Substitutions in a minibinder against an AsnC family regulator

The starting design was a 90-residue minibinder that laid one strand and one helix against an AsnC family transcriptional regulator from Actinomycetes. All structures and outcomes described here were computed predictions, not experimental measurements.

Target sequence, possibly a single domain: MVQGYSARINPEAVGHLLSAFVAITPLDPSQPDDAPARLEHIEEVESCYSVAGEESYVLLVRVASARALEDLLQRIRTTANVRTRSTIILNTFYSDRQHIP

Starting binder sequence: SKDRYLAGAAFEMKDNNGETEYAFPFLAVDKKNNTASLFFEDAKEPPSDFEEYFSGETMPLEIAKKIAEEFIEVFKENGMKFKGFFLLVH

Predicted structure:
Amino acid sequence: MVQGYSARINPEAVGHLLSAFVAITPLDPSQPDDAPARLEHIEEVESCYSVAGEESYVLLVRVASARALEDLLQRIRTTANVRTRSTIILNTFYSDRQHIP
Amino acid sequence: SKDRYLAGAAFEMKDNNGETEYAFPFLAVDKKNNTASLFFEDAKEPPSDFEEYFSGETMPLEIAKKIAEEFIEVFKENGMKFKGFFLLVH
Repeated sequence: MVQGYSARINPEAVGHLLSAFVAITPLDPSQPDDAPARLEHIEEVESCYSVAGEESYVLLVRVASARALEDLLQRIRTTANVRTRSTIILNTFYSDRQHIP
Repeated sequence: SKDRYLAGAAFEMKDNNGETEYAFPFLAVDKKNNTASLFFEDAKEPPSDFEEYFSGETMPLEIAKKIAEEFIEVFKENGMKFKGFFLLVH
């Protein structure tokens, strides 16, 4: 372990965006699985992925602060009728990489 | 292993059906490497499946503690009722 620990999270110092993966699981699995449609209007939810495993979807979210994240989680719980499991993203080393033929 | 543990807090909330659930902010701590991962899980009971929390990326333990403390204060400010701490050693 050498250079992966360069980041230190301080919401006051960052000022703009805090990102997280939010895995969601329906509270009632007998109901229609329409979480992506229900969440599509929430701008802070940048991406929604269907995943294998115990959770149904993983969301990529971006917010301005820890308070905004908790407020967003409550909106997600209510809007999609789900339980959440969140992991804070400290660093993005690369993303949206494309191979150009 | 005595080198790894889960440590966190429980905050009471209501789900959409009015049933009691909890938000669990917790750390999956690796004492040997002085690192941790931070999780926020909604559930009726504290985490019991130990190994899944140790397969991902980690951060220095002091950073993880600092972030966890900030979120715990937000949970309290949002009116969630603090119910206690938990520790799980495997």

The binder's third strand paired with a target strand, through backbone hydrogen bonds from F40 and D42 to target S86 and T84. Its second helix set F71 against target A66, L69 and I88. Below, residues belong to the binder unless marked as the target's, and each design was built on and compared with the running best.

The first design carried N78Y, replacing a second-helix asparagine that hydrogen-bonded to target R67. For this binder, the substitution was predicted to hinder binding severely. No reliable pose emerged, but a bulky ring may not fit where the small amide sat.

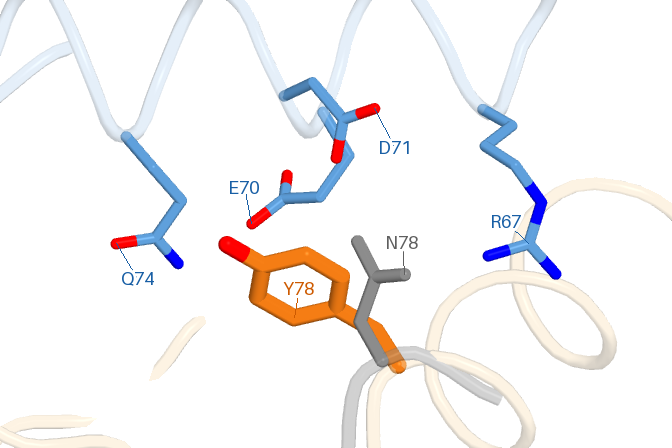
N78Y near target R67, E70, D71 and Q74, with the old side chain gray, the new one orange and target residues blue. Throughout, dashed lines are the polar contacts of just the one model drawn; the text goes by what most predictions agree on, which may be fewer bonds.

D15Y/E41D changed a first-strand aspartate resting on target L27 and a third-strand glutamate salt-bridged to target R85. Owing to the pair, the modelled complex weakened. Its geometry was uncertain; the shorter D41 might reach the arginine less easily, though either substitution could be responsible.

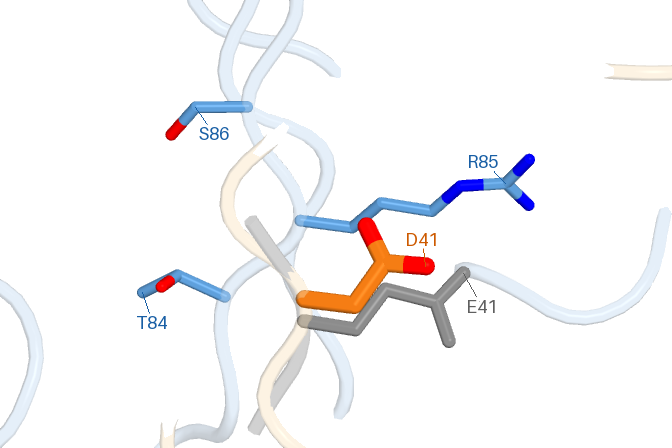
E41D beside target T84, R85 and S86.

M80K altered a loop methionine that only grazed target E70 and R77. Following this substitution, the complex was predicted to be more stable, and the design became the running best. K80 formed a salt bridge with target E70, which probably outweighed its closeness to the positive target R77. Among other shifts, L38 gained a backbone hydrogen bond to target I88, extending the strand pairing.

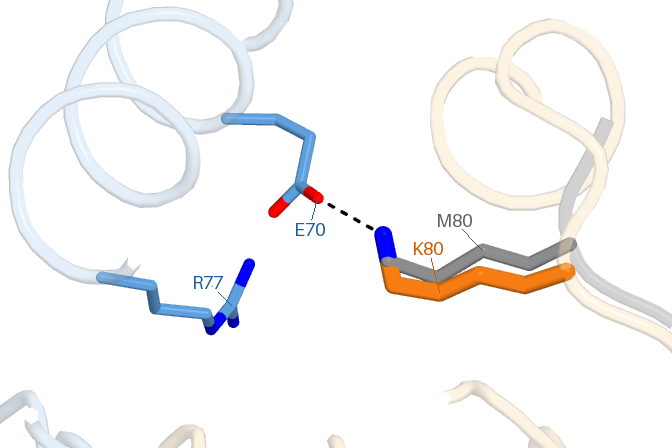
M80K with target E70 and R77.

D42E lengthened a third-strand residue that salt-bridged to target R77 and hydrogen-bonded to target T84. Adding it was expected to make binding far weaker, and the binder could not be placed with confidence. Since the charge was unchanged, this site probably depends on aspartate's shorter reach.

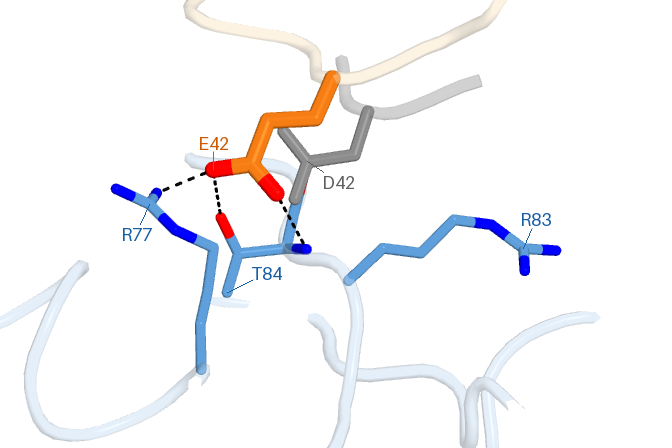
D42E among target R77, R83 and T84.

F40Y added a hydroxyl to the third-strand ring lying against target S86 and I88. In this binder it helped predicted binding, and it joined M80K in the running best. Y40 kept the backbone pairing, lay against target E70 and L73, and hydrogen-bonded to target E70 and R77. The gain plausibly came from reaching polar partners while still covering nonpolar surface.

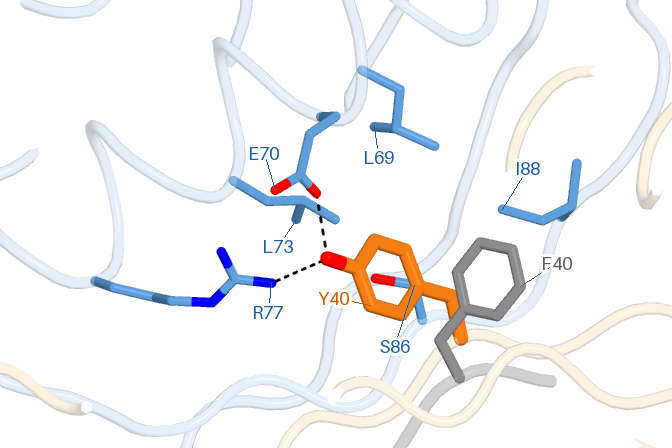
F40Y amid target L69, E70, L73, R77, S86 and I88.

F39L/A43S changed two third-strand residues, F39 lying on target T87 and A43 brushing target R83. With both in place, the computed complex weakened greatly and had no dependable pose. Losing the flat ring may have cost packing, but its effect was not separated from the serine's.

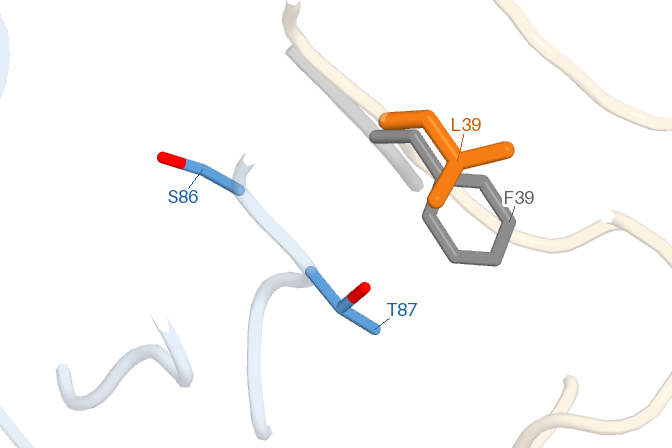
F39L next to target S86 and T87.

F39N/Y40N replaced the ring on target T87 and the tyrosine touching target E70, L73 and R77. The resulting complex was predicted to be far less stable. Its contacts were uncertain, but asparagines offer little nonpolar surface and generally suit strands poorly.

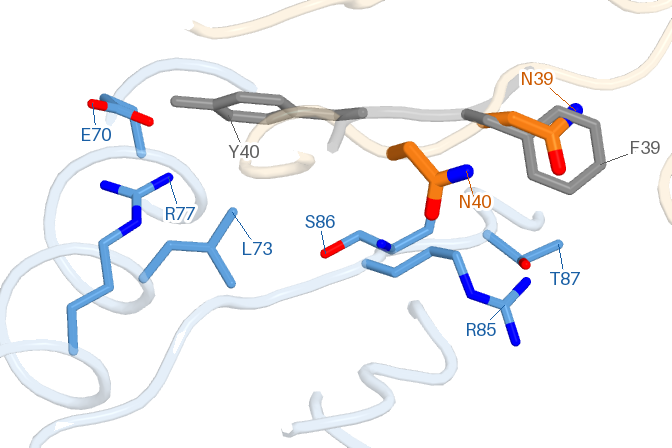
F39N/Y40N laid onto the earlier design's pose, with target E70, L73, R77, R85, S86 and T87.

I67W/F75Y enlarged two second-helix residues, which touched target L18 and E70 respectively. Adding both was expected to make binding much weaker. No trustworthy pose resulted, and crowding at either position was a possible cause.

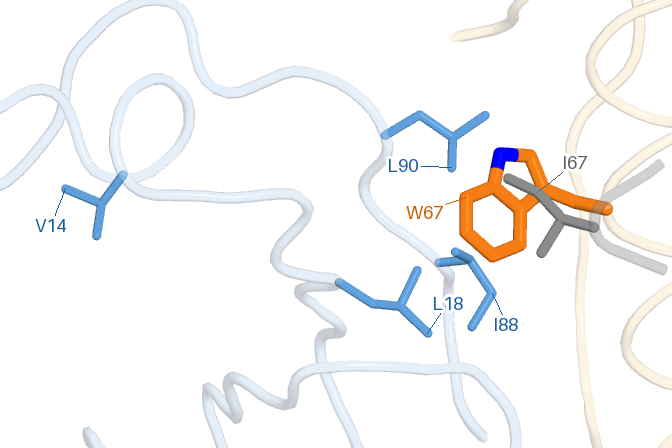
I67W near target V14, L18, I88 and L90.

F75Y was then made alone, on the ring that met target E70. For this binder, it was predicted to hinder binding severely, again leaving the pose unresolved. The hydroxyl therefore sufficed for a large loss, perhaps because it lacked room or a hydrogen-bond partner. The effect of I67W remained unknown.

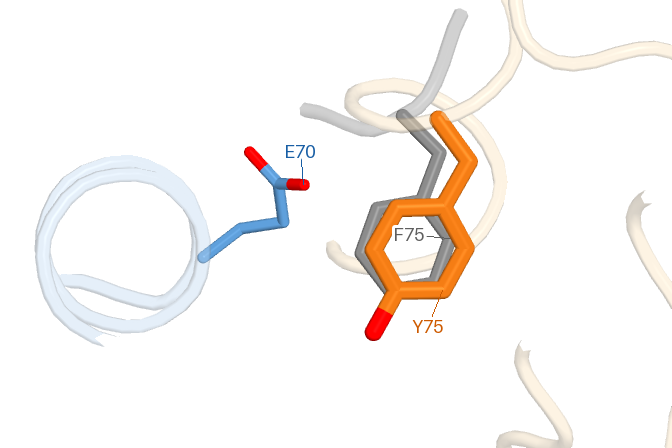
F75Y beside target E70.

E21D/L38A shortened a second-strand glutamate salt-bridged to target R83 and the third-strand leucine on target I88. Owing to these substitutions, the modelled complex weakened sharply. D21 lost the salt bridge, while A38 kept its backbone bond and contact with target I88. The lost charge pair, the smaller nonpolar side chain or both could account for this.

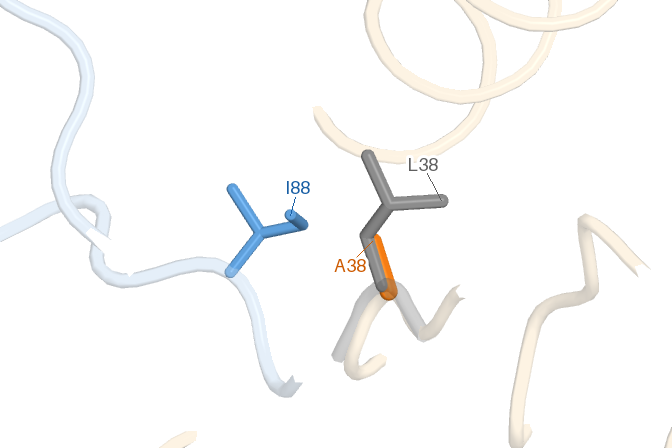
L38A with target I88.

L38M/K44Y changed that same leucine on target I88 and a loop lysine close to the like-charged target R83. Following the pair, the predicted complex was much less stable. M38 preserved the leucine's contacts, and Y44 only skimmed target L27 and R83. The contacts did not explain the loss.

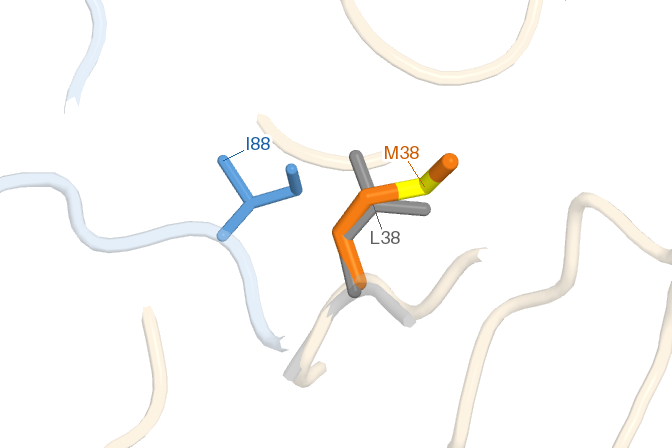
L38M against target I88.

E70F replaced the binder's own E70, a second-helix residue in marginal contact with target A66. Adding it was expected to make binding far weaker. With no reliable pose and little original contact to lose, the cause was unclear.

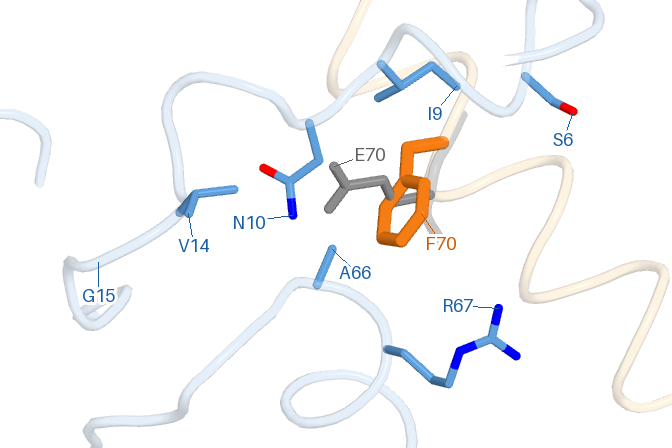
Binder E70F near target S6, I9, N10, V14, G15, A66 and R67.

I63K put a charge in the second helix where isoleucine leaned on target L90. For this binder, the change hindered predicted binding. K63 still touched that leucine, but a charged side chain is probably a poorer partner for it.

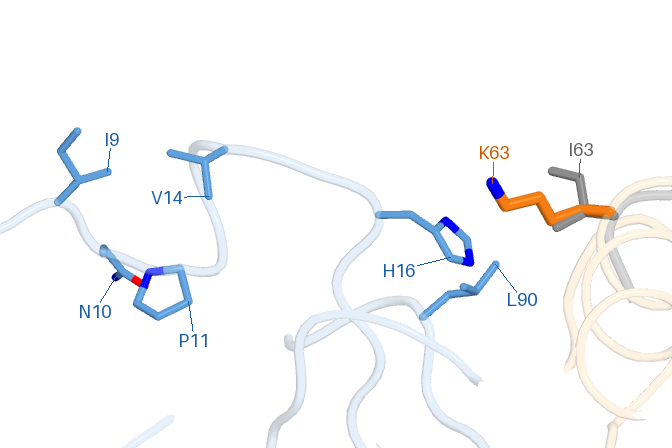
I63K with target I9, N10, P11, V14, H16 and L90.

M59F exchanged a loop methionine that scarcely reached target I88. Owing to this substitution, the computed complex weakened. Both F59 and I67 now met target L90, so the added contacts gave no explanation for the decline.

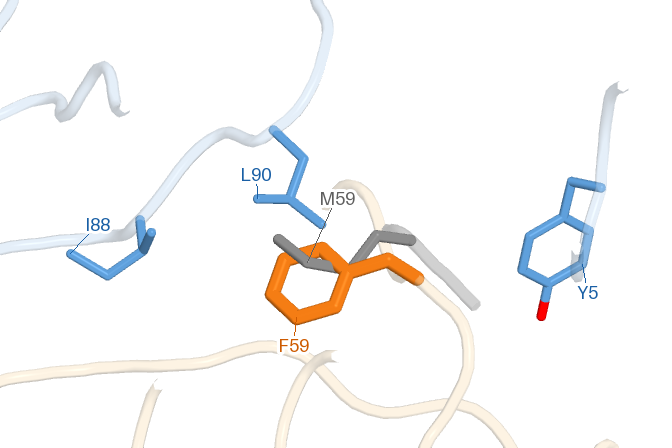
M59F beside target Y5, I88 and L90.

L38M/Y53Q altered the leucine on target I88 and a first-helix tyrosine that lightly touched target R85. Afterwards the complex was predicted to be far less stable. Q53 hydrogen-bonded to target R85 and F39 settled against it, while E52 lost its salt bridge to that arginine. This trade may have been unfavorable, although L38M, present in both this design and L38M/K44Y, was also a suspect.

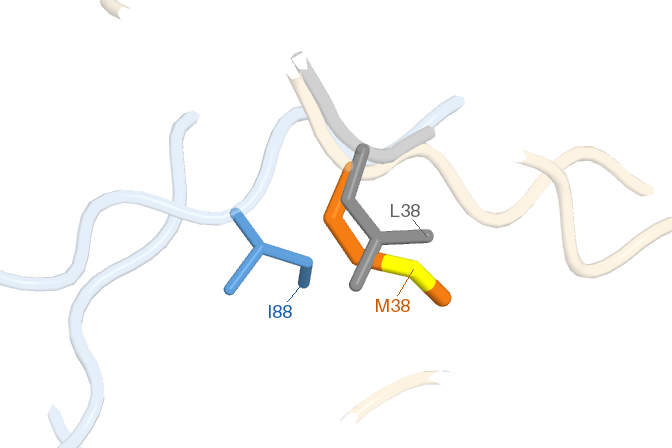
L38M, from L38M/Y53Q, next to target I88.

E62F replaced a second-helix glutamate that had no consistent target contact. Adding it was expected to make binding much weaker. F62 reached target P11, a new contact that did not account for the outcome.

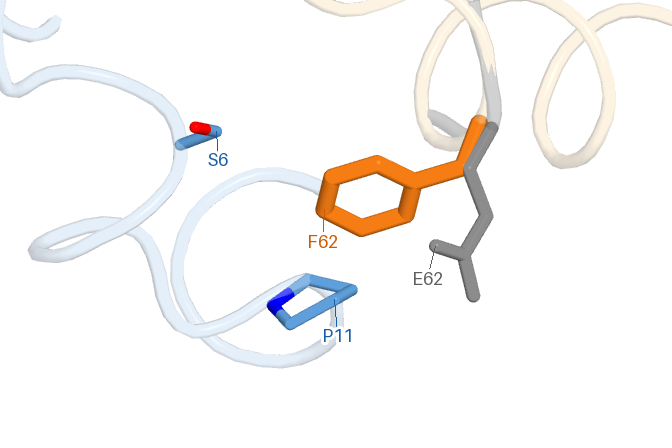
E62F near target S6 and P11.

Y40L/A68F changed the tyrosine hydrogen-bonded to target E70 and R77, and a second-helix alanine with no lasting target contact. For this binder, the pair was predicted to help binding, and it was carried into the running best. L40 kept the backbone bond to target S86 and nestled against target S86 and I88, while F68 stayed off the interface. The tyrosine's hydrogen bonds were thus dispensable in this setting. Leucine may fit the nonpolar patch well, or F68 may brace the binder's fold, but neither was tested alone.

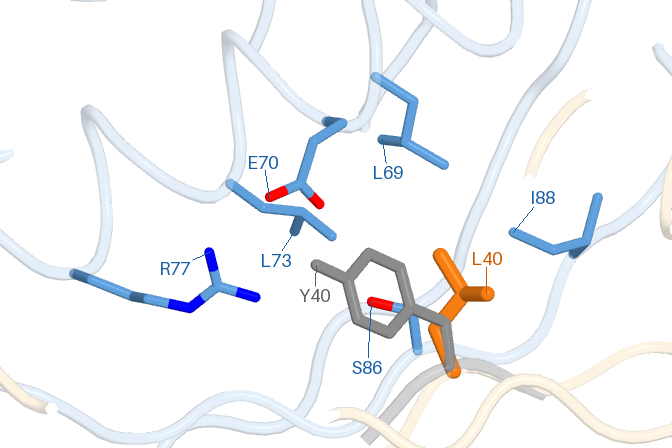
Y40L amid target L69, E70, L73, R77, S86 and I88.

N16M/E77Q changed a loop asparagine hydrogen-bonded to target N81 and the backbone of target R77, and a second-helix glutamate salt-bridged to target R67. Owing to the pair, the modelled complex weakened. M16 rested on target L27 and N81 without those hydrogen bonds, Q77 held target R67 by a hydrogen bond alone, and E41 lost its salt bridge to target R85. Together these polar losses probably explain the decline.

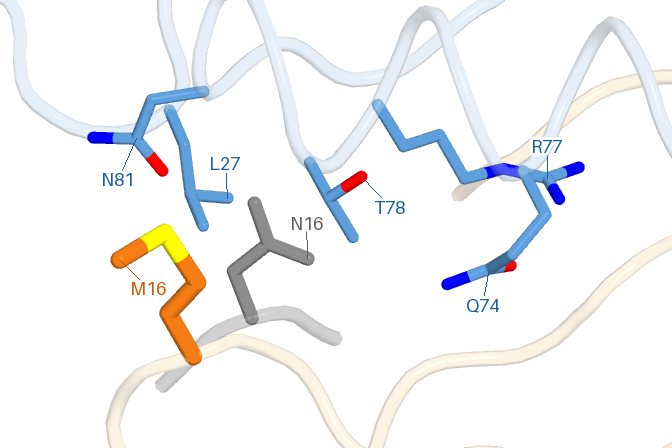
N16M among target L27, Q74, R77, T78 and N81.

The best design overall carried F40L/A68F/M80K relative to the start. It ranked far above the starting design in predicted binding, and its interface was modelled with confidence.

Final binder sequence: SKDRYLAGAAFEMKDNNGETEYAFPFLAVDKKNNTASLFLEDAKEPPSDFEEYFSGETMPLEIAKKIFEEFIEVFKENGKKFKGFFLLVH

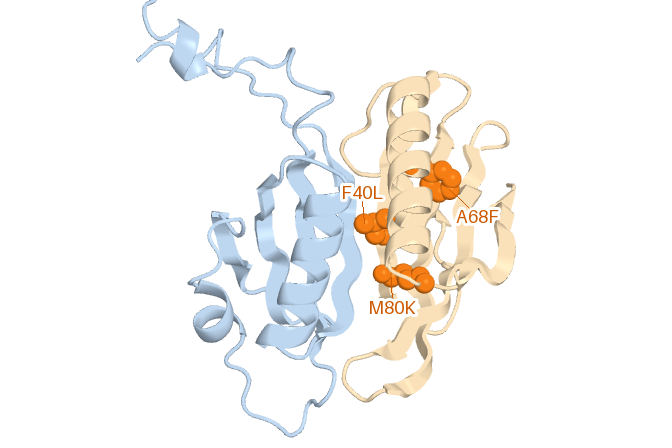
The whole final complex, with the target pale blue, the binder pale orange and the side chains that differ from the start as orange spheres.

The predictions favor a binder whose strand pairs with target I88, S86 and T84 through positions 38, 40 and 42. Along that strand they favor leucine at 38, phenylalanine at 39 and glutamate at 41, though these were varied only in paired substitutions. Position 40 suits a sizeable, mostly nonpolar side chain, either tyrosine or, better, leucine together with F68. At 42, aspartate is strongly preferred to glutamate.

On the helix, the favored face is nonpolar, with I63, I67, F71, V74 and F75 covering the surface from target L90 and L18 across to target E70. Around it, the best design places K80 opposite target E70, E77 opposite target R67, and the amide of N16 beside target N81. The predictions argue against lysine at 63, tyrosine at 75 or 78, and phenylalanine at the peripheral positions 59, 62 and 70, even where the new ring gains a contact.